Client: The target is the TGS domain-containing protein, with this sequence: MRQSIFHFLDIIRTYSKVPGKKPEFNNPFALKKGTTVSEMARAVHKDFVEKFKYARVWRKDSLYQGQSVNRDFVLEDGDVVELHI
The starting design is a nanobody, numbered sequentially along the chain: QVQLVESGGGLVQAGGSLRLSCAASGSILSILNGGWYRQAPGKQRELVAAITSSGRTDYADSVKGRFTISRDNAKNTVYLQMNSLKPGDTAVYYCNLALDTDYDIGLYWGQGTQVTVSS

Predicted structure:
Amino acid sequence: MRQSIFHFLDIIRTYSKVPGKKPEFNNPFALKKGTTVSEMARAVHKDFVEKFKYARVWRKDSLYQGQSVNRDFVLEDGDVVELHI
Amino acid sequence: QVQLVESGGGLVQAGGSLRLSCAASGSILSILNGGWYRQAPGKQRELVAAITSSGRTDYADSVKGRFTISRDNAKNTVYLQMNSLKPGDTAVYYCNLALDTDYDIGLYWGQGTQVTVSS
Repeated sequence: MRQSIFHFLDIIRTYSKVPGKKPEFNNPFALKKGTTVSEMARAVHKDFVEKFKYARVWRKDSLYQGQSVNRDFVLEDGDVVELHI
Repeated sequence: QVQLVESGGGLVQAGGSLRLSCAASGSILSILNGGWYRQAPGKQRELVAAITSSGRTDYADSVKGRFTISRDNAKNTVYLQMNSLKPGDTAVYYCNLALDTDYDIGLYWGQGTQVTVSS
């Protein structure tokens, strides 16, 4: 039996980037809708949740490109997250 | 490798107009967003206007209806048209661009241009 399309709409895809480098668009993270920066940091690497000092977010058509965000910042589909260790 | 060149500032009488330009040069693929900030002596830097890649804009309440931000993607340039200038608009104006370059996506700041509005 096929899963409903509404079940898959709860998933977002985000991308990481290293400071000074291009985003890693070939390596998406499949995350639950409502996932925060700190939760994504764990998915990137187990050590990053405690090690990162701040993050910057690039978001499609944002007025606030590259804004520094706190650990509780909620991600959206397509977000590029730059963790600063 | 990337440089921002601000121009168009200067001294103008109240009620006058100025047009600021911020041109990005170097290995630039696109401007993701652009913004203008200003800082008067003794005050914190404040956002004046911002524009996205699709052309959506936002303005500080103090400049709405008087200032217009725009972009020319072919020239990698963002503009601020300032009309009906008031002495309270006197400040150093800084452009801030989020750029997609050959090597990175990053934020870049201009060095600032002085705008002085006399009575």
Structures and binding effects alike come from a prediction model here; none was measured in a laboratory. First variant: tyrosine in place of Asn33 and isoleucine in place of Thr101 would impair recognition of the target. True?

Consultant: True, and the predicted impairment is large, so the starting design remains the current lead. In the binder's CDR1, the Asn33 side chain hydrogen-bonds to the backbone of the target's Ser62 and Leu63 and packs against Gln65. In CDR3, Thr101 makes a backbone hydrogen bond to the target's Lys22. The model finds no reliable placement for the variant, so its new contacts can't be read. Tyrosine's extra bulk may be part of the problem, but the two substitutions aren't separated.

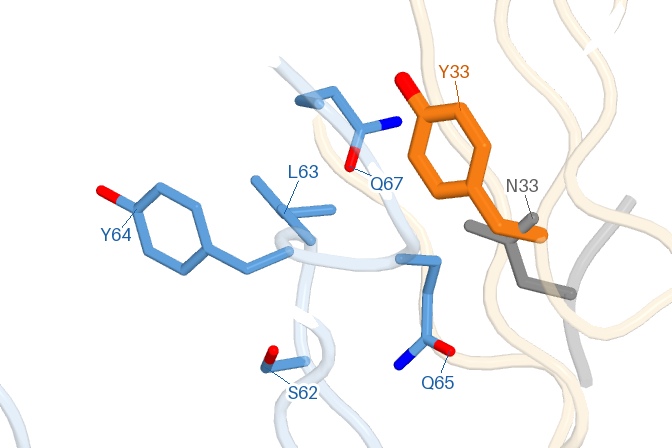
Tyrosine in place of the binder's Asn33, near the target's Ser62, Leu63 and Gln65, with the old side chain gray, the new one orange and the target blue. These views use one predicted model apiece and draw its polar contacts as dashes; only those that persist from model to model count as bonds in the text.

Client: Is the variant with threonine in place of Asp104 and glutamate in place of Ile105 harmful or helpful?

Consultant: Harmful, apparently: binding is predicted to be far worse, and the lead stands. Both residues sit in CDR3. Asp104 rests on the target's Gly20, while Ile105 packs against Pro23 and Trp58. Again the variant's pose is too uncertain to interpret. A plausible reason is that glutamate brings charge to a greasy patch, though threonine came with it.

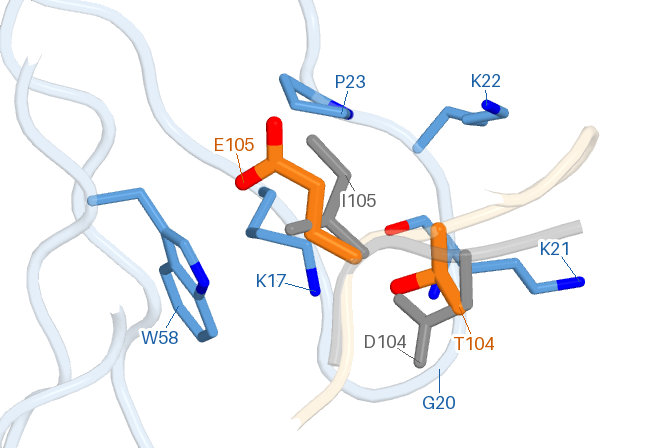
Glutamate in place of Ile105 and threonine in place of Asp104, laid onto the earlier design's pose, near the target's Gly20, Pro23 and Trp58.

Client: Is tryptophan in place of Arg56 deleterious to binding of the target?

Consultant: Yes, deleterious by prediction, so Arg56 stays. This CDR2 side chain hydrogen-bonds to the backbone of the target's Asp61 and forms a salt bridge with that same residue. Tryptophan only grazes Asp61 and Leu63. The likely reason is charge: tryptophan has none to offer Asp61. With a single substitution, the loss belongs to this position.

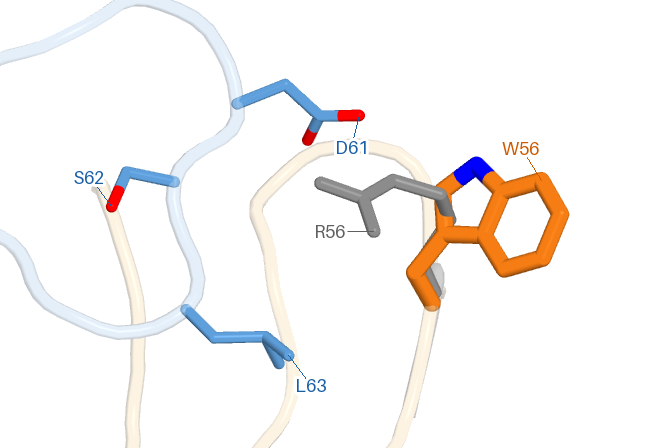
Tryptophan in place of the binder's Arg56, near the target's Asp61, Ser62 and Leu63.

Client: If it isn't too much trouble, could you let me know whether tyrosine in place of Thr52, together with serine in place of Ala98, is likely to hurt the interaction with the target?

Consultant: Yes, it likely hurts it, with a large predicted loss; neither is kept. In CDR2, Thr52 hydrogen-bonds to the target's Asp61 and packs on Asp61 and Leu63. Tyr52 gives up that bond, though it packs on Asp61, Ser62 and Leu63. In CDR3, Ser98 keeps Ala98's packing on Gln65 and adds a hydrogen bond to it. Elsewhere, the binder's Arg56 loses its salt bridge with Asp61 and Asn33 its bond to Leu63. Tyrosine's size may disturb these neighbors, but the pair is untested apart.

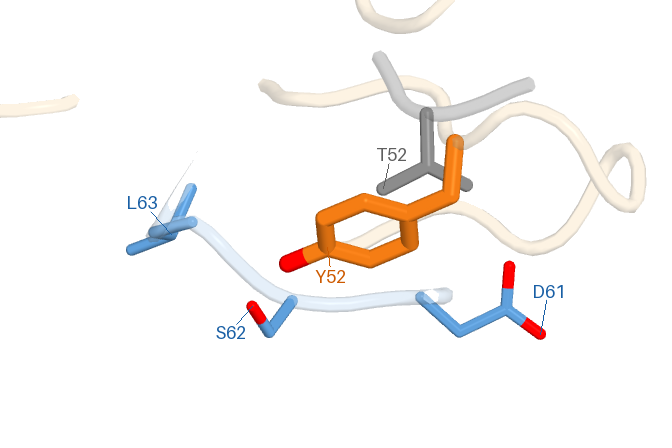
Tyrosine in place of the binder's Thr52, near the target's Asp61, Ser62 and Leu63.

Client: Glycine in place of Ser53 and histidine in place of Tyr103 would impair recognition of the target. True?

Consultant: Not true; recognition is predicted to hold steady. With no gain, the current lead is unchanged. Ser53, in CDR2, reaches the target's Asp61 through both its backbone and its side chain. Gly53 has no side chain to bond with, but keeps the backbone hydrogen bond, which may be why little is lost. In CDR3, Tyr103 and His103 alike make only slight contact with Gly20, Lys21 and Lys22.

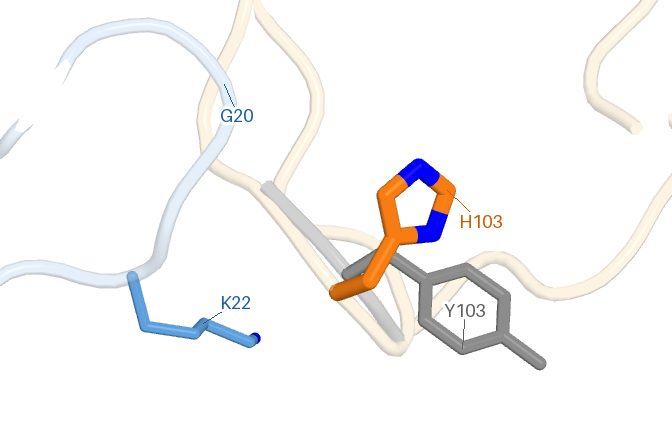
Histidine in place of the binder's Tyr103, near the target's Gly20 and Lys22.

Client: Is isoleucine in place of Asn33, along with tryptophan in place of Gly106, harmful or helpful?

Consultant: Harmful, apparently, and by a wide predicted margin; the lead keeps Asn33 and Gly106. Isoleucine cannot replace the side-chain hydrogen bonds that Asn33 makes to the backbone of the target's Ser62 and Leu63. Gly106, in CDR3, has only light contact with Trp58, where tryptophan adds much bulk. Either change could contribute, but the model settles on no dependable pose that would show how.

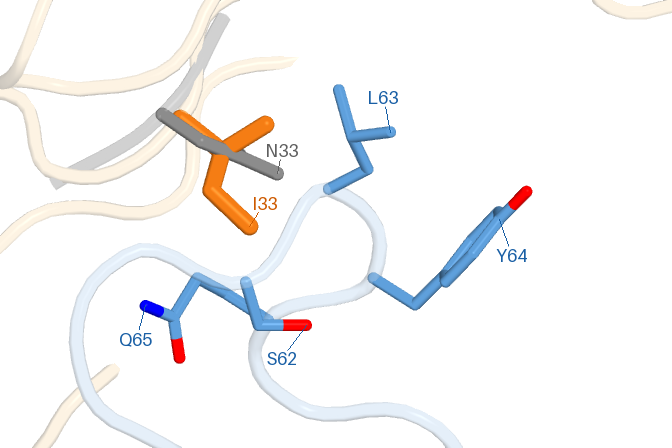
Isoleucine in place of the binder's Asn33, laid onto the earlier design's pose, near the target's Ser62, Leu63, Tyr64 and Gln65.

Client: Is serine in place of Thr52 deleterious to binding of the target?

Consultant: No; it is predicted to be advantageous, and Ser52 is carried forward in a new lead. Ser52 keeps the hydrogen bond to the target's Asp61 and the packing on Asp61 and Leu63. Around it, the binder's Leu47, in the framework, and Ala50 now pack on Tyr64. Asn33 gains packing on Leu63 but loses its bond to Ser62, and Asp58 no longer packs on Leu63. Perhaps the smaller side chain lets its neighbors settle better.

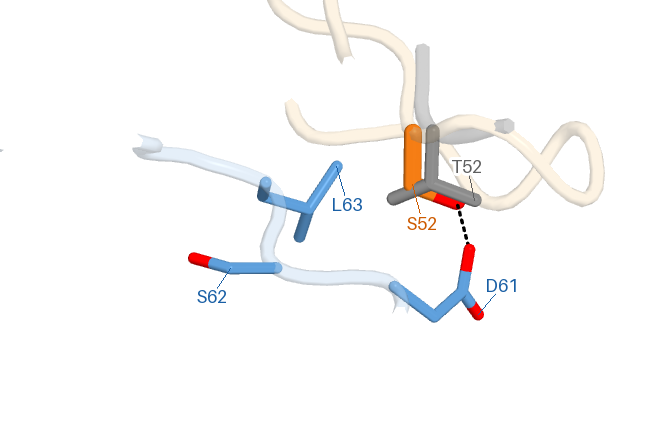
Serine in place of the binder's Thr52, near the target's Asp61, Ser62 and Leu63.

Client: If it isn't too much trouble, could you let me know whether threonine in place of Asp58 is likely to hurt the interaction with the target?

Consultant: No, the interaction probably stays about the same, so the lead keeps Asp58. In the current lead, this CDR2 residue hydrogen-bonds to the target's Tyr64. Thr58 packs on Leu63 instead, and the binder's Arg56 gains packing there too. Against that, Leu47 and Ala50 lose their packing on Tyr64, and Asn33 its packing on Leu63. The gains and losses may roughly cancel.

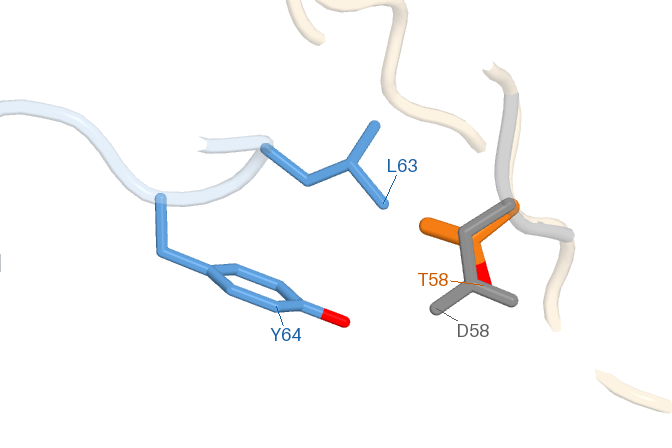
Threonine in place of the binder's Asp58, near the target's Leu63 and Tyr64.

Client: Leucine in place of Ile105 and aspartate in place of Gly106 would impair recognition of the target. True?

Consultant: Not true; recognition is predicted to improve, and both substitutions join the lead. Leu105 keeps its predecessor's backbone hydrogen bond to the target's Lys17 and its packing on Pro23 and Trp58, and adds packing on Lys17. Asp106 forms a salt bridge with the target's Arg56, where Gly106 only brushed Trp58. The new pairing of opposite charges plausibly helps, but the two contributions can't be divided.

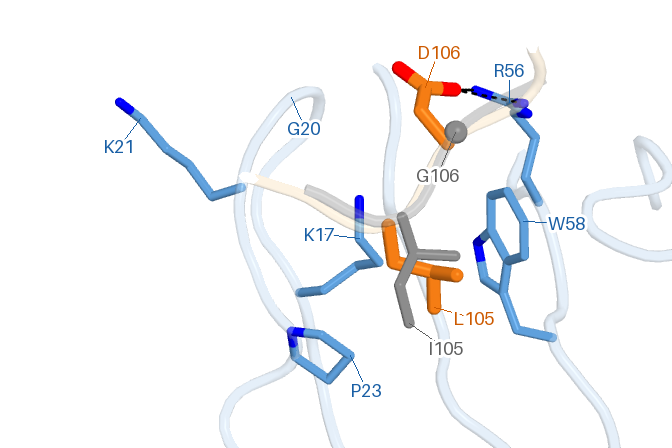
Leucine in place of Ile105 and aspartate in place of Gly106, near the target's Lys17, Pro23, Arg56 and Trp58.

Client: Is serine in place of Asn33, together with methionine in place of Asp100, harmful or helpful?

Consultant: Helpful, apparently: the pair is predicted to bind better and becomes part of the lead. Ser33 touches the target's Ser62, Leu63 and Gln65 only lightly, giving up Asn33's hydrogen bond to Leu63. In CDR3, Asp100 gives up a salt bridge with Lys22, while Met100 packs on Pro23 and Phe25. Thr101 also loses its backbone bond to Lys22. Methionine's greasy contact may outweigh these losses, though no variant tests it alone.

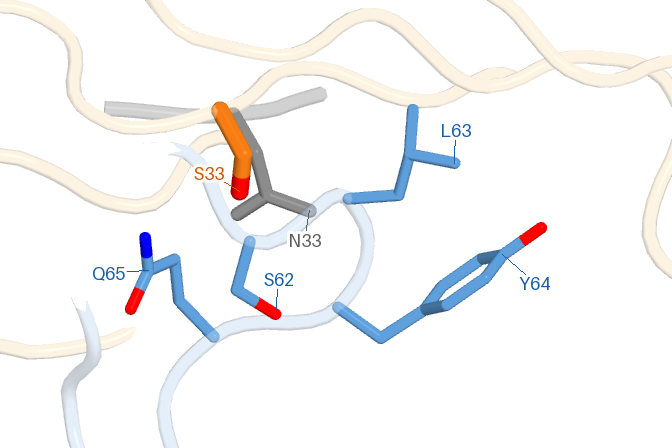
Serine in place of the binder's Asn33, near the target's Ser62, Leu63, Tyr64 and Gln65.

Client: Is glutamate in place of Asp106 deleterious to binding of the target?

Consultant: No, it is neutral by prediction, and the lead retains Asp106. Glutamate carries the same charge and keeps the salt bridge with the target's Arg56. It also lies near the target's Glu82, a like charge, which may offset any benefit of its longer reach.

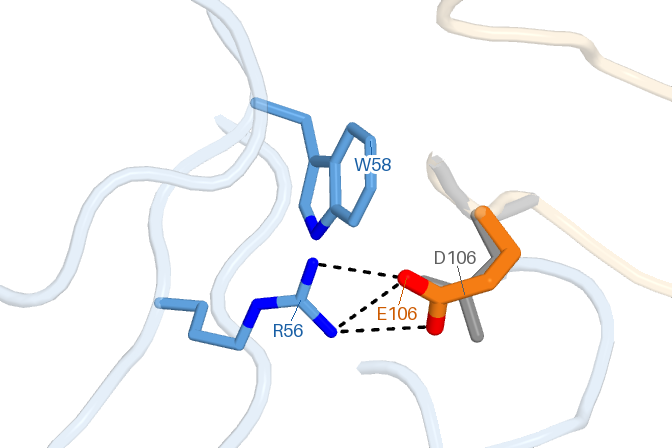
Glutamate in place of the binder's Asp106, near the target's Arg56 and Trp58.

Client: If it isn't too much trouble, could you let me know whether aspartate in place of Ser52 and serine in place of Asp106 are likely to hurt the interaction with the target?

Consultant: Yes, they likely hurt it, with a large predicted loss, and neither is adopted. Asp52 still packs on the target's Asp61 and Leu63 but loses the hydrogen bond to Asp61. Ser106 loses the salt bridge with the target's Arg56. The binder's Ser53, Ser54 and Arg56 also lose some of their bonds to Asp61. Putting a negative charge beside Asp61 probably contributes, but the share of each substitution is unknown.

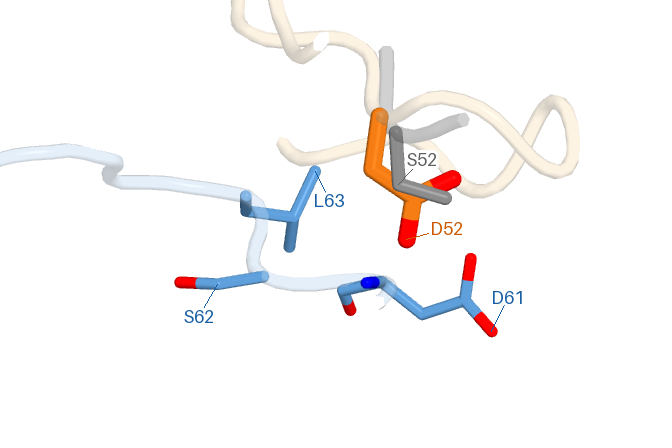
Aspartate in place of the binder's Ser52, near the target's Asp61, Ser62 and Leu63.

Client: Asparagine in place of Leu32 and glutamate in place of Met100 would impair recognition of the target. True?

Consultant: True, recognition is predicted to be impaired, so the lead is unchanged. In CDR1, Asn32 still packs on the target's Gln65, as Leu32 does. Glu100, however, has no lasting contact, where Met100 packs on Pro23 and Phe25. Charge suits that greasy pair poorly, a likely but unisolated cause. Some contacts appear elsewhere, including Ser33 packing on Gln65, without rescuing the prediction.

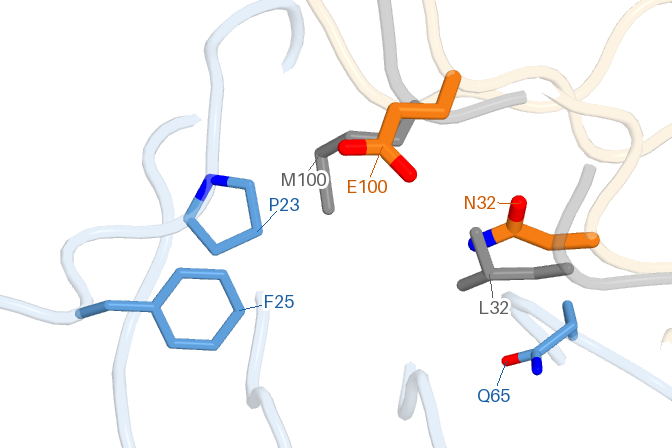
Asparagine in place of Leu32 and glutamate in place of Met100, near the target's Pro23, Phe25 and Gln65.

Client: Is tryptophan in place of Ser52, along with asparagine in place of Met100, harmful or helpful?

Consultant: Harmful, apparently, with binding predicted to be far worse; the lead keeps Ser52 and Met100. The binder moves to a different pose, where Trp52 packs on the target's Ile11, Leu31 and Lys32. Asn100 hydrogen-bonds to the backbone of Asn26 and packs on Pro28. Tryptophan may be too large for serine's old place beside Asp61, but the shift can't be pinned on either substitution.

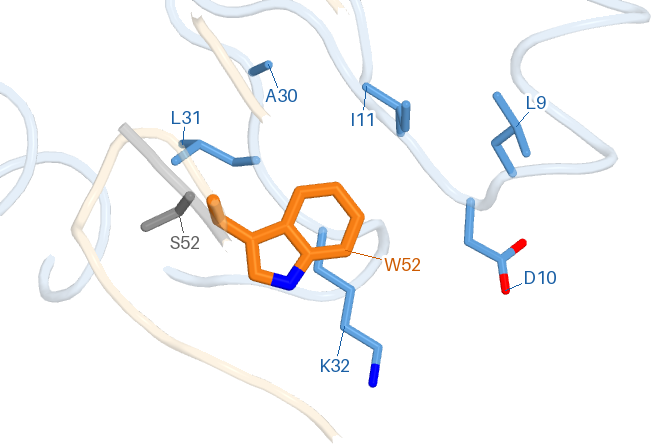
Tryptophan in place of Ser52, with the old binder laid onto the new pose, near the target's Ile11, Leu31 and Lys32.

Client: Is the variant with phenylalanine in place of Asp58 and tyrosine in place of Asp104 deleterious to binding of the target?

Consultant: Yes, deleterious by prediction, and both aspartates remain in the lead. Phe58 loses the hydrogen bond to the target's Tyr64 and has only marginal contact with it and Leu63. Tyr104 packs on Lys21 but no longer on Gly20. Met100 also loses its packing on Phe25. Two bulky rings replacing small acids may unsettle the fit, though new backbone bonds to Gly20 and Lys22 do form.

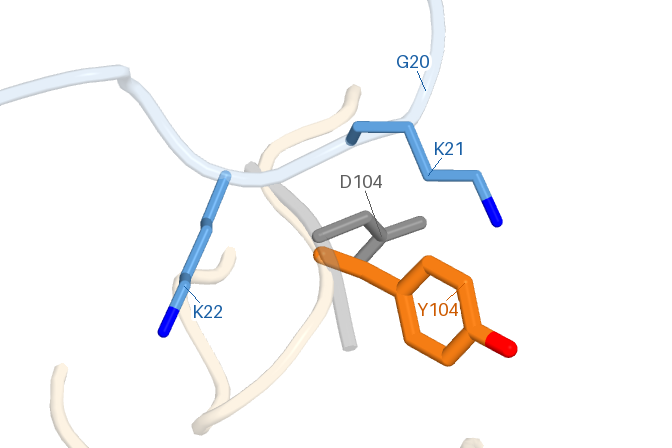
Tyrosine in place of the binder's Asp104, near the target's Gly20, Lys21 and Lys22.

Client: If it isn't too much trouble, could you let me know whether leucine in place of Thr57 and valine in place of Leu105 are likely to hurt the interaction with the target?

Consultant: Yes, they likely hurt it, so the lead keeps Thr57 and Leu105. In CDR2, residue 57 just skims the target's Leu63 either way. Val105 keeps the backbone bond to Lys17 and the packing on Pro23 and Trp58, but loses its packing on Lys17 and a backbone bond with Lys21. Met100 also loses Pro23 and Phe25. Valine's smaller side chain may fill this site less well.

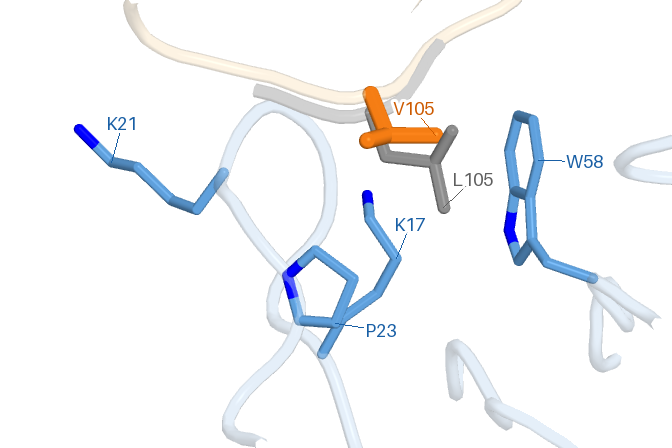
Valine in place of the binder's Leu105, near the target's Lys17, Lys21, Pro23 and Trp58.

Client: Glutamate in place of Tyr103 and isoleucine in place of Leu105 would impair recognition of the target. True?

Consultant: True, recognition is predicted to be impaired, and neither is taken up. Glu103 has the same faint contact with the target's Gly20, Lys21 and Lys22 as Tyr103. Ile105 still packs on Pro23 and Trp58, but loses its packing on Lys17 and its backbone bonds to Lys17 and Lys21. Met100 again loses Pro23 and Phe25. Asp104 gains a salt bridge with Lys17, evidently not enough to compensate. Isoleucine's different shape may matter, but the pair leaves that open.

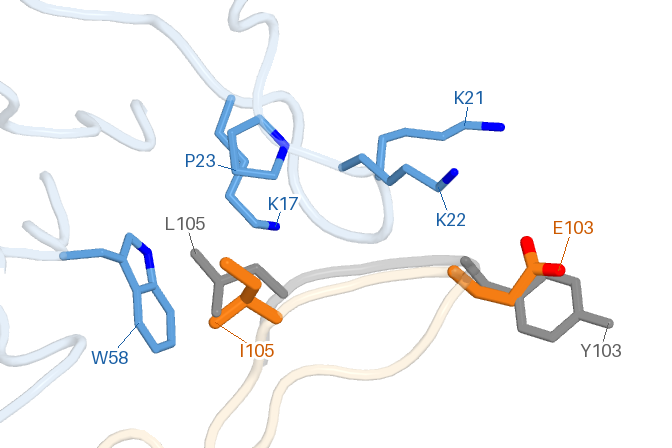
Isoleucine in place of Leu105 and glutamate in place of Tyr103, near the target's Lys17, Lys22, Pro23 and Trp58.

Client: Which design is best overall, then?

Consultant: The lead carrying Ser33, Ser52, Met100, Leu105 and Asp106, predicted to bind far better than the starting design: QVQLVESGGGLVQAGGSLRLSCAASGSILSILSGGWYRQAPGKQRELVAAISSSGRTDYADSVKGRFTISRDNAKNTVYLQMNSLKPGDTAVYYCNLALMTDYDLDLYWGQGTQVTVSS

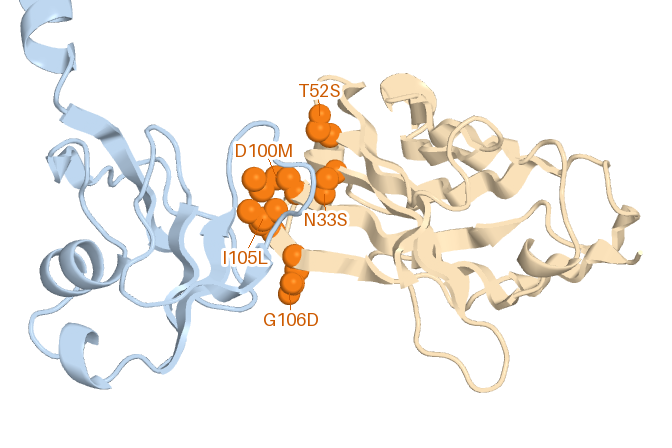
The whole complex, target pale blue and binder pale orange, with the side chains that differ from the start as orange spheres.

Client: What does this target want from a binder?

Consultant: The predictions favor a CDR2 built around the target's Asp61. Arg56 supplies the opposite charge, and tryptophan alone there is costly. Ser53 and Ser54 add hydrogen bonds, though Ser53's side chain looks dispensable. Position 52 wants a small hydroxyl: serine alone improves on threonine, while tyrosine, aspartate and tryptophan all sit in much poorer pairs. Position 58 accepts aspartate or threonine; phenylalanine appears only in a worse pair.

In CDR3, leucine is favored at 105, against Lys17, Pro23 and Trp58. Glutamate, valine and isoleucine there all came in losing pairs. Methionine at 100 suits Pro23 and Phe25 better than glutamate or asparagine seem to, again judging from pairs. Position 106 wants an acid facing the target's Arg56, and aspartate and glutamate serve about equally. Aspartate at 104 is worth keeping, since threonine and tyrosine appear only in losing pairs.

In CDR1, small serine at 33 belongs to a winning pair, whereas tyrosine and isoleucine belong to much weaker ones. Above all, avoid bulk or negative charge beside Asp61, and charge against the greasy patch of Pro23, Phe25 and Trp58.